# Changing a minibinder against 8-oxo-dGTP diphosphatase

The target is 8-oxo-dGTP diphosphatase from Acidobacteriota: MREEPQDRVDIALAIPYRDGRFLVARRAEGLHLAGHWEFPGGKVEPGEEPAVAARRELTEETGLIAGELEPLVVVLHDYTEAPLRFHVFVARDPGGDVSMDSTREHKWLALEELKTLPMPAANAQMLRALRWRVGGR

The starting binder is: MITEEKLERAAEKLSKERGLSFFIPAPGSLDKPLEDMTIEELKPYSPLFDDPADADRFIELLKEIMQ

In silico complex, binder last:
């Protein structure tokens, strides 16, 4: 077998969208790529559907409550440490107010502002997909 | 028949060829079930719209996988 798919770690992201702006948070100190900005999310647990994981991680990290999650894109990315598969959703007009760990900086930014931030490479690719979704609507 | 697995395989091959990350449409983002789509219908959803060479290569790889 010469061309087998790599085992990938499944990550689910919920990108909050409200009033033309997306929520991003700075990665915590002590983690890989500390200081980079990312969308809320985390590992999909065994037996968990990606949409369920995205909703869970969104609320755990930000306090926001997603209604329906809009599937956006699957992103495949080979970080040096791990090959990842990102299941990316948009959480349009989420309920509640942001309540995050005080050590994590967060911002609501328009798409053009996001392009200026240091983000992990896979997250930067997600901006291309957001341009399609937002630009067409 | 196009499936999620085949799209991932094609995207993975293209990513290795170009040294970049690539994305594919999520199944719920399409106008109809993925299993009912043709390759021509998939072209507007190609993860590489902004680069025709990458889009064309993705479609070539997908066709090979589907044979």

Nothing here is measured in a lab, so every structure and every outcome is a computed prediction.

## Phenylalanine 23 to glutamate

The binder's Phe23 sits in a loop, resting on the target's strand residues Val73 and Val75. What glutamate produces is weaker predicted binding than the starting design, our first parent. The mutant has no reliable pose, probably because a charge is costly to bury against valines.

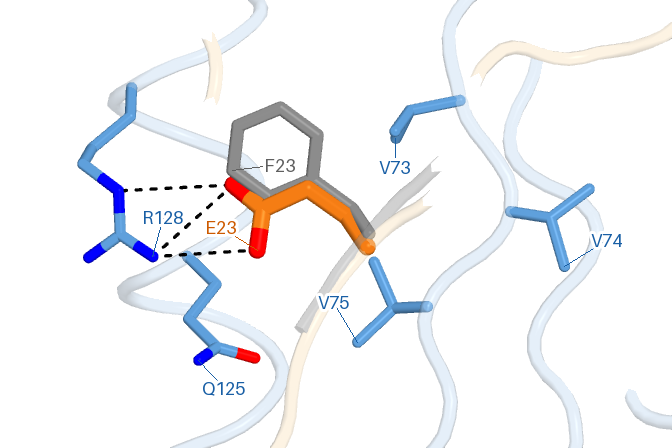
Phenylalanine 23 (old, gray) to glutamate (new, orange), with target residues in blue, including Val73 and Val75. In every panel, a dashed line is a polar contact in that particular model; the description keeps to bonds found in a majority of the models.

## Phenylalanine 22 to histidine

Next door, Phe22 makes a backbone hydrogen bond with the target's Leu76. Here histidine keeps predicted binding about steady, and the parent stays. The bond survives, presumably because it needs no particular ring.

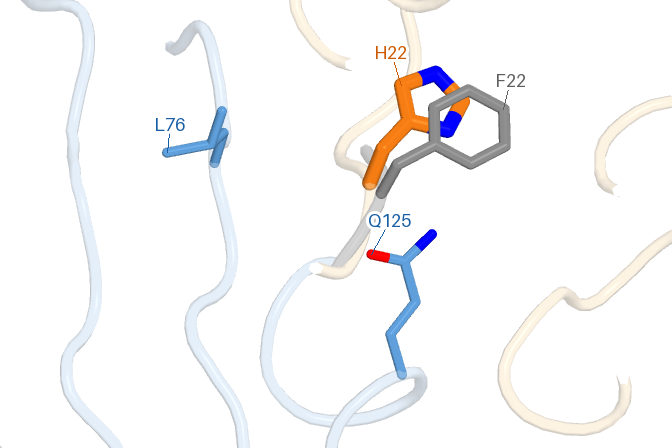
Phenylalanine 22 to histidine, with target Leu76 and Gln125.

## Lysine 13 to alanine, tyrosine 45 to phenylalanine, serine 46 to methionine

Lys13, in helix 1, forms a salt bridge with target Glu3, while Tyr45 and Ser46, in helix 2, graze target Trp132. This mutant and the parent are predicted to bind about equally, so nothing carries forward. The bridge goes, but binder Leu48 reaches Trp132 and binder Asp50 reaches target Arg128. Either the bridge matters little or these gains offset it.

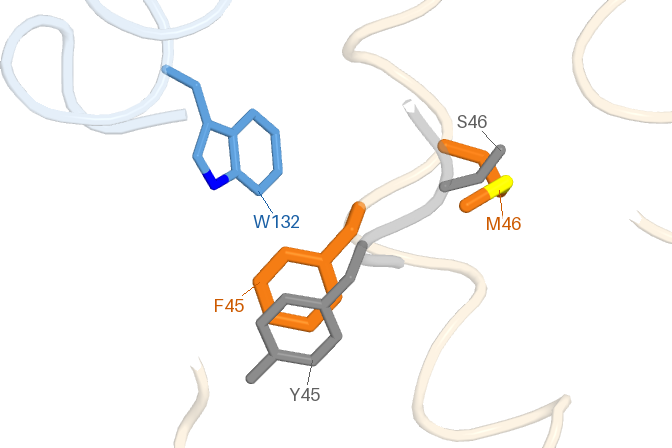
Tyrosine 45 to phenylalanine and serine 46 to methionine, with target Trp132.

## Serine 29 to alanine

Loop residue Ser29 brushes the target's Pro71, Leu72 and Arg133. Alanine gives tighter predicted binding, and this mutant becomes the parent. Ala29 settles against Pro71, whose nonpolar ring likely prefers a methyl to a hydroxyl. Meanwhile, the hydrogen bond to target Leu76's backbone shifts from binder Phe22 to Ser21.

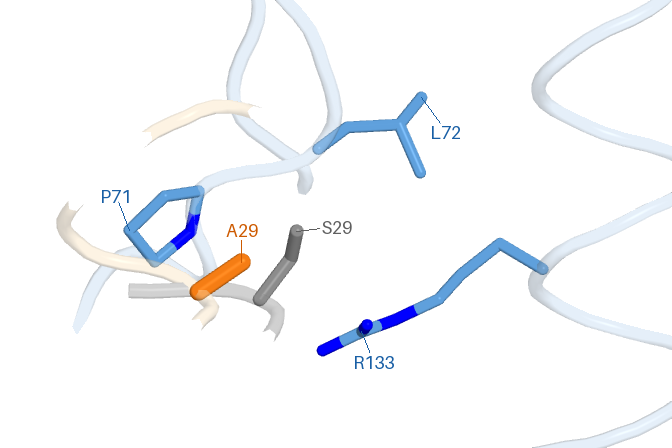
Serine 29 to alanine, with target Pro71, Leu72 and Arg133.

## Phenylalanine 23 to alanine

In this parent, Phe23 contacts the target's Val73, Val75, Gln125 and Ala129. Here alanine raises predicted binding greatly, and the change is kept.

Ala23 retains only Val73, but binder Ala26 gains a backbone hydrogen bond with target Leu72, Ala29 packs against Leu72, and Leu48 reaches Val73. The ring may have been propping the loop away from the strand. Alanine makes room without bringing in glutamate's charge.

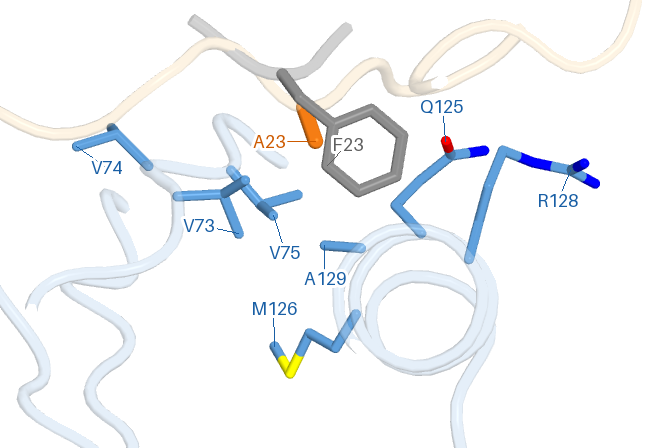
Phenylalanine 23 to alanine, with target residues including Val73, Val75, Gln125 and Ala129.

## Alanine 23 to phenylalanine, proline 27 to glutamate, phenylalanine 49 to tryptophan

All three are loop positions: Ala23 lies on target Val73, Pro27 has no lasting contact, and Phe49 skims target Arg128. Against the parent, this mutant is predicted to bind far more weakly and is dropped.

Glu27 and Trp49 make no steady contact. The restored ring touches more of the target, but binder Ser21 loses hydrogen bonds to target Leu76 and Gln125. That fits crowding at position 23, though the other changes may contribute.

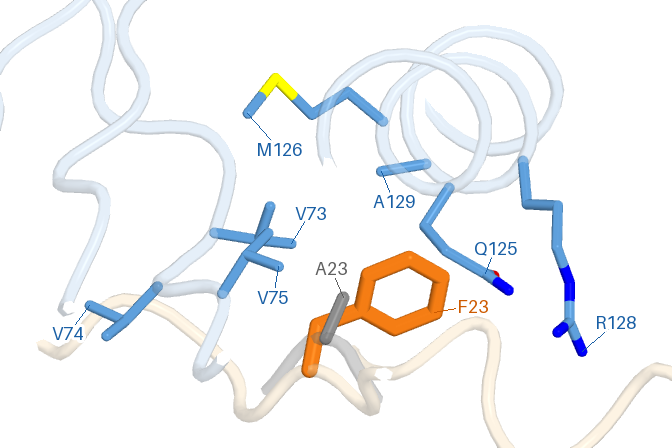
Alanine 23 to phenylalanine, with target residues including Val73, Val75, Gln125 and Arg128.

## Glutamate 5 to alanine, glutamate 8 to leucine, phenylalanine 22 to valine

In helix 1, Glu5 grazes target Pro5, while Glu8 leans on target Leu76 and Arg85, forming a salt bridge with the latter. Phe22 lightly touches the target's Val74 to Leu76 and Gln125. What this set produces is weaker predicted binding, so the parent stands.

Leu8 cannot pair with a charge, and binder Ala23 and Ile24 lose their packing on target Val73 and Val74. Val22 also takes over the Leu76 bond from Ser21. Any of these could be responsible.

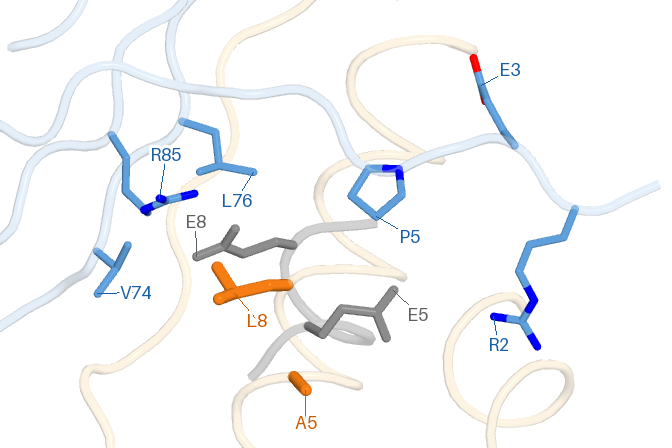
Glutamate 8 to leucine and glutamate 5 to alanine, with target residues including Pro5, Leu76 and Arg85.

## Proline 44 to valine, tyrosine 45 to phenylalanine, aspartate 50 to glutamate

In helix 2, Pro44 brushes target Trp132 and Tyr45 now rests on it. Loop residue Asp50 forms a salt bridge with target Arg128. Here the changes raise predicted binding, giving a new parent.

The replacements keep those contacts, and binder Pro47 joins in on Trp132. Helix 2 may sit better against the indole, or the longer acid may reach Arg128 more comfortably, but no single change can be credited.

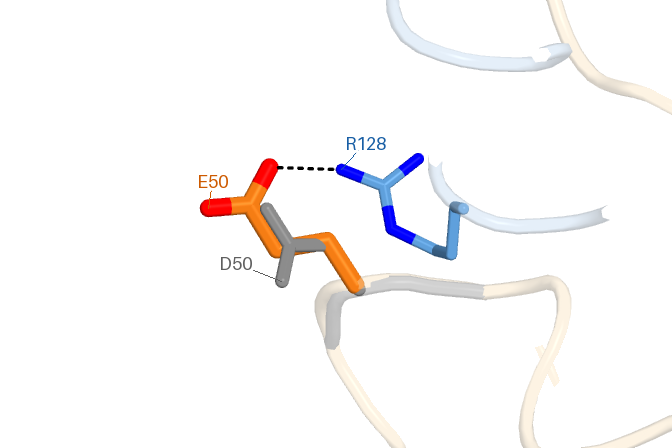
Aspartate 50 to glutamate, with target Arg128.

## Phenylalanine 22 to leucine, proline 47 to alanine, phenylalanine 49 to tyrosine

Pro47 lies against target Trp132, while Phe22 skims the target's strand and Phe49 its Arg128. Compared with the parent, the mutant is predicted to bind much more weakly and is set aside.

Tyr49 still only skims Arg128, but Ala47 leaves Trp132, plausibly because it lacks a ring to stack on the indole. Leu22 takes the Leu76 bond from Ser21, and Ala23 slips off target Val73, so the cause may be shared.

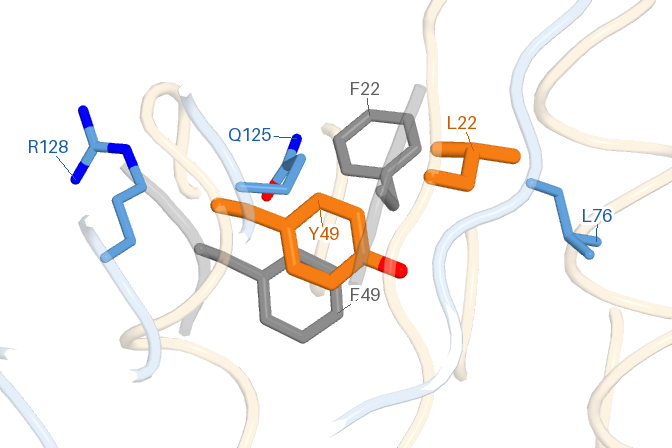
Phenylalanine 22 to leucine and phenylalanine 49 to tyrosine, with target Leu76, Gln125 and Arg128.

## Isoleucine 65 to valine

Ile65, in helix 3, has no persistent target contact. Valine leaves predicted binding essentially unaltered, and the parent is retained. Val65 also stays clear, so the missing carbon probably has little to affect.

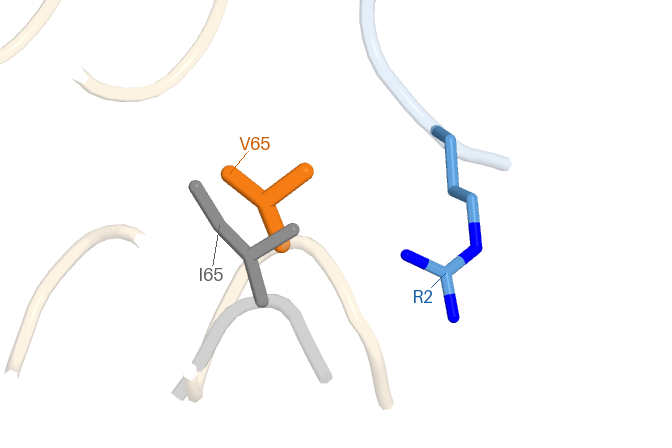
Isoleucine 65 to valine, with target Arg2.

## Leucine 34 to valine, phenylalanine 45 to alanine, isoleucine 65 to valine

Loop residue Leu34 and Ile65 make no steady target contact, whereas Phe45 rests on target Trp132. Here the trio raises predicted binding, and all three carry forward.

Ala45 still packs against Trp132, so that contact needs no aromatic ring. Since Val65 was neutral alone, positions 34 and 45 are the likelier contributors, but the contacts don't explain the gain.

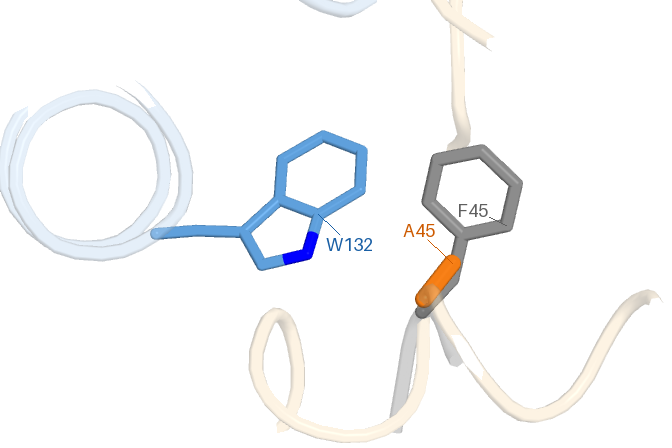
Phenylalanine 45 to alanine, with target Trp132.

## Alanine 29 to tyrosine, valine 44 to glycine, leucine 48 to proline

Ala29 sits on target Pro71 and Leu72, and its backbone hydrogen-bonds to target Arg133. Val44's backbone bonds to target Trp132, while Leu48 spans the target's Val73, Ala129 and Trp132. This mutant is predicted to bind more weakly than the parent, which stays.

Tyr29 gains a hydrogen bond to Trp132, but both backbone bonds vanish, Pro48 keeps only Trp132, and binder Leu30 and Ala45 lose their hold on it. Glycine and proline may distort helix 2, though tyrosine's bulk could also be responsible.

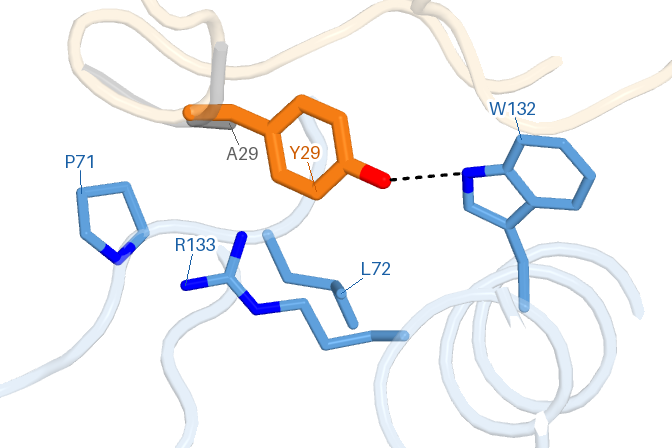
Alanine 29 to tyrosine, with target Pro71, Leu72, Trp132 and Arg133.

## Proline 25 to glycine

Loop residue Pro25 makes only glancing contact with the target's Leu72, Val73 and Val74. What glycine produces is far weaker predicted binding, and it is discarded. No dependable pose emerges. Proline restricts the backbone and glycine frees it, so Pro25 probably holds its neighbors in shape for the strand.

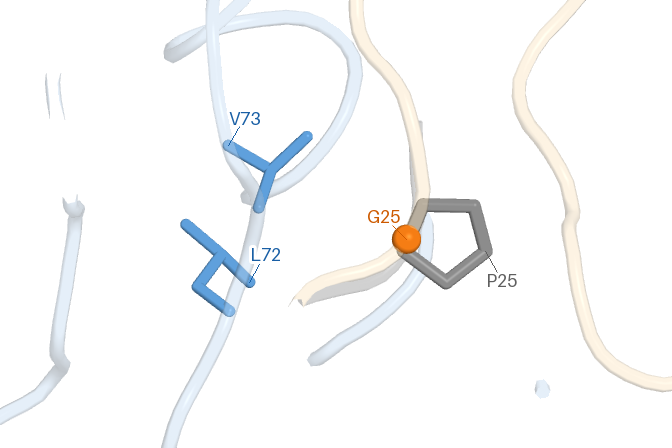
Proline 25 to glycine, with target Leu72 and Val73.

## Leucine 30 to proline

Further along the loop, Leu30 packs against target Trp132. Here proline lowers predicted binding sharply, so leucine stays. Pro30 merely brushes target Arg133, and the backbone bonds from binder Ala26 to target Leu72 and from Ala29 to Arg133 disappear. Proline likely both removes a hydrophobic anchor and bends the loop.

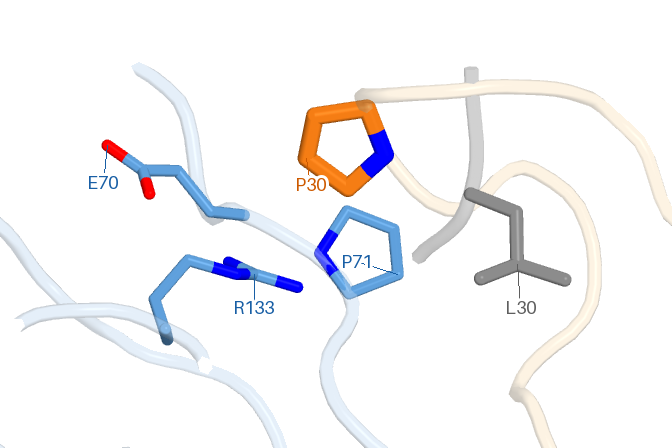
Leucine 30 to proline, with the old binder laid onto the new pose beside target Glu70, Pro71 and Arg133.

## Alanine 26 to valine

Loop residue Ala26 nestles against target Pro71 and Val73 and pairs its backbone with target Leu72. The valine mutant is predicted to bind far more weakly than the parent and is not kept. Val26 adds contact with target Val74 but loses the backbone bond, and binder Ala29 leaves Pro71. The branched side chain seems too bulky for so close an approach.

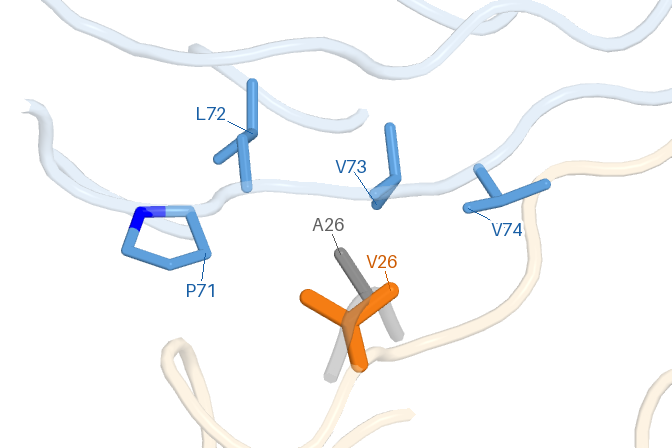
Alanine 26 to valine, with target Pro71, Leu72, Val73 and Val74.

## Glycine 28 to alanine

Gly28, in the same loop, just grazes target Pro71. Alanine gives weaker predicted binding, leaving the parent in place. Ala28 packs against Pro71, but binder Leu30 comes off target Trp132. The loop may need a turn that glycine adopts more easily.

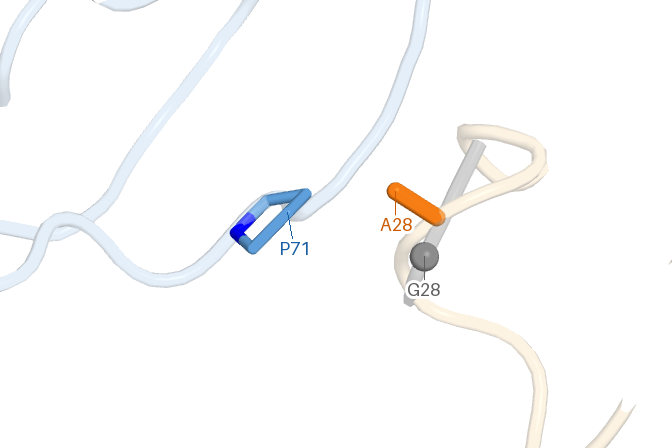
Glycine 28 to alanine, with target Pro71.

## What the target wants

The best design is the mutant that introduced Val34, Ala45 and Val65. It also carries Ala23, Ala29, Val44 and Glu50, and is predicted to bind far better than the start.

Its sequence is: MITEEKLERAAEKLSKERGLSFAIPAPGALDKPVEDMTIEELKVASPLFEDPADADRFIELLKEVMQ

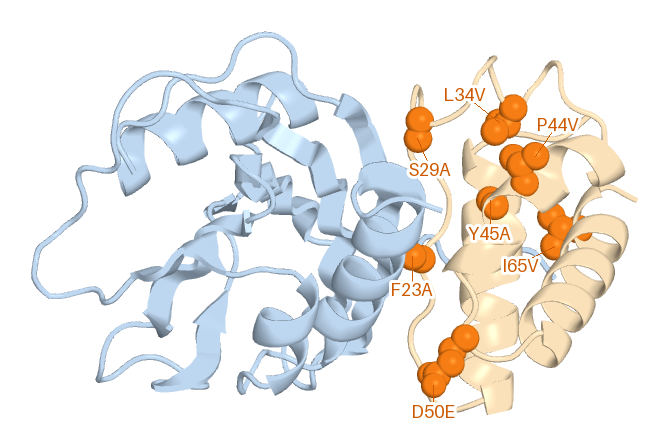
The final complex, with the target pale blue, the binder pale orange and side chains that differ from the start as orange spheres.

The predictions favor a loop lying close along the target's strand from Pro71 to His77. Binder Ile24 and Ala26 pair their backbones with target Val74 and Leu72, while Ser21 hydrogen-bonds to target Leu76, His77 and Gln125. Small nonpolar side chains suit binder positions 23, 26 and 29, with Pro25 and Gly28 apparently setting the shape.

They also favor nonpolar packing around target Trp132, supplied by binder Leu30, Ala45, Pro47 and Leu48. At the edges, binder Glu8 and Glu12 form salt bridges with target Arg85 and Arg8, and Glu50 rests on target Arg128, though none of these acids was tested alone.

The predictions argue against a negative charge or a large ring at binder position 23, branching at 26, and disturbing the loop's backbone at 25, 28 or 30. Extra side-chain contact tends not to pay when it costs backbone hydrogen bonds or packing on the target's Trp132.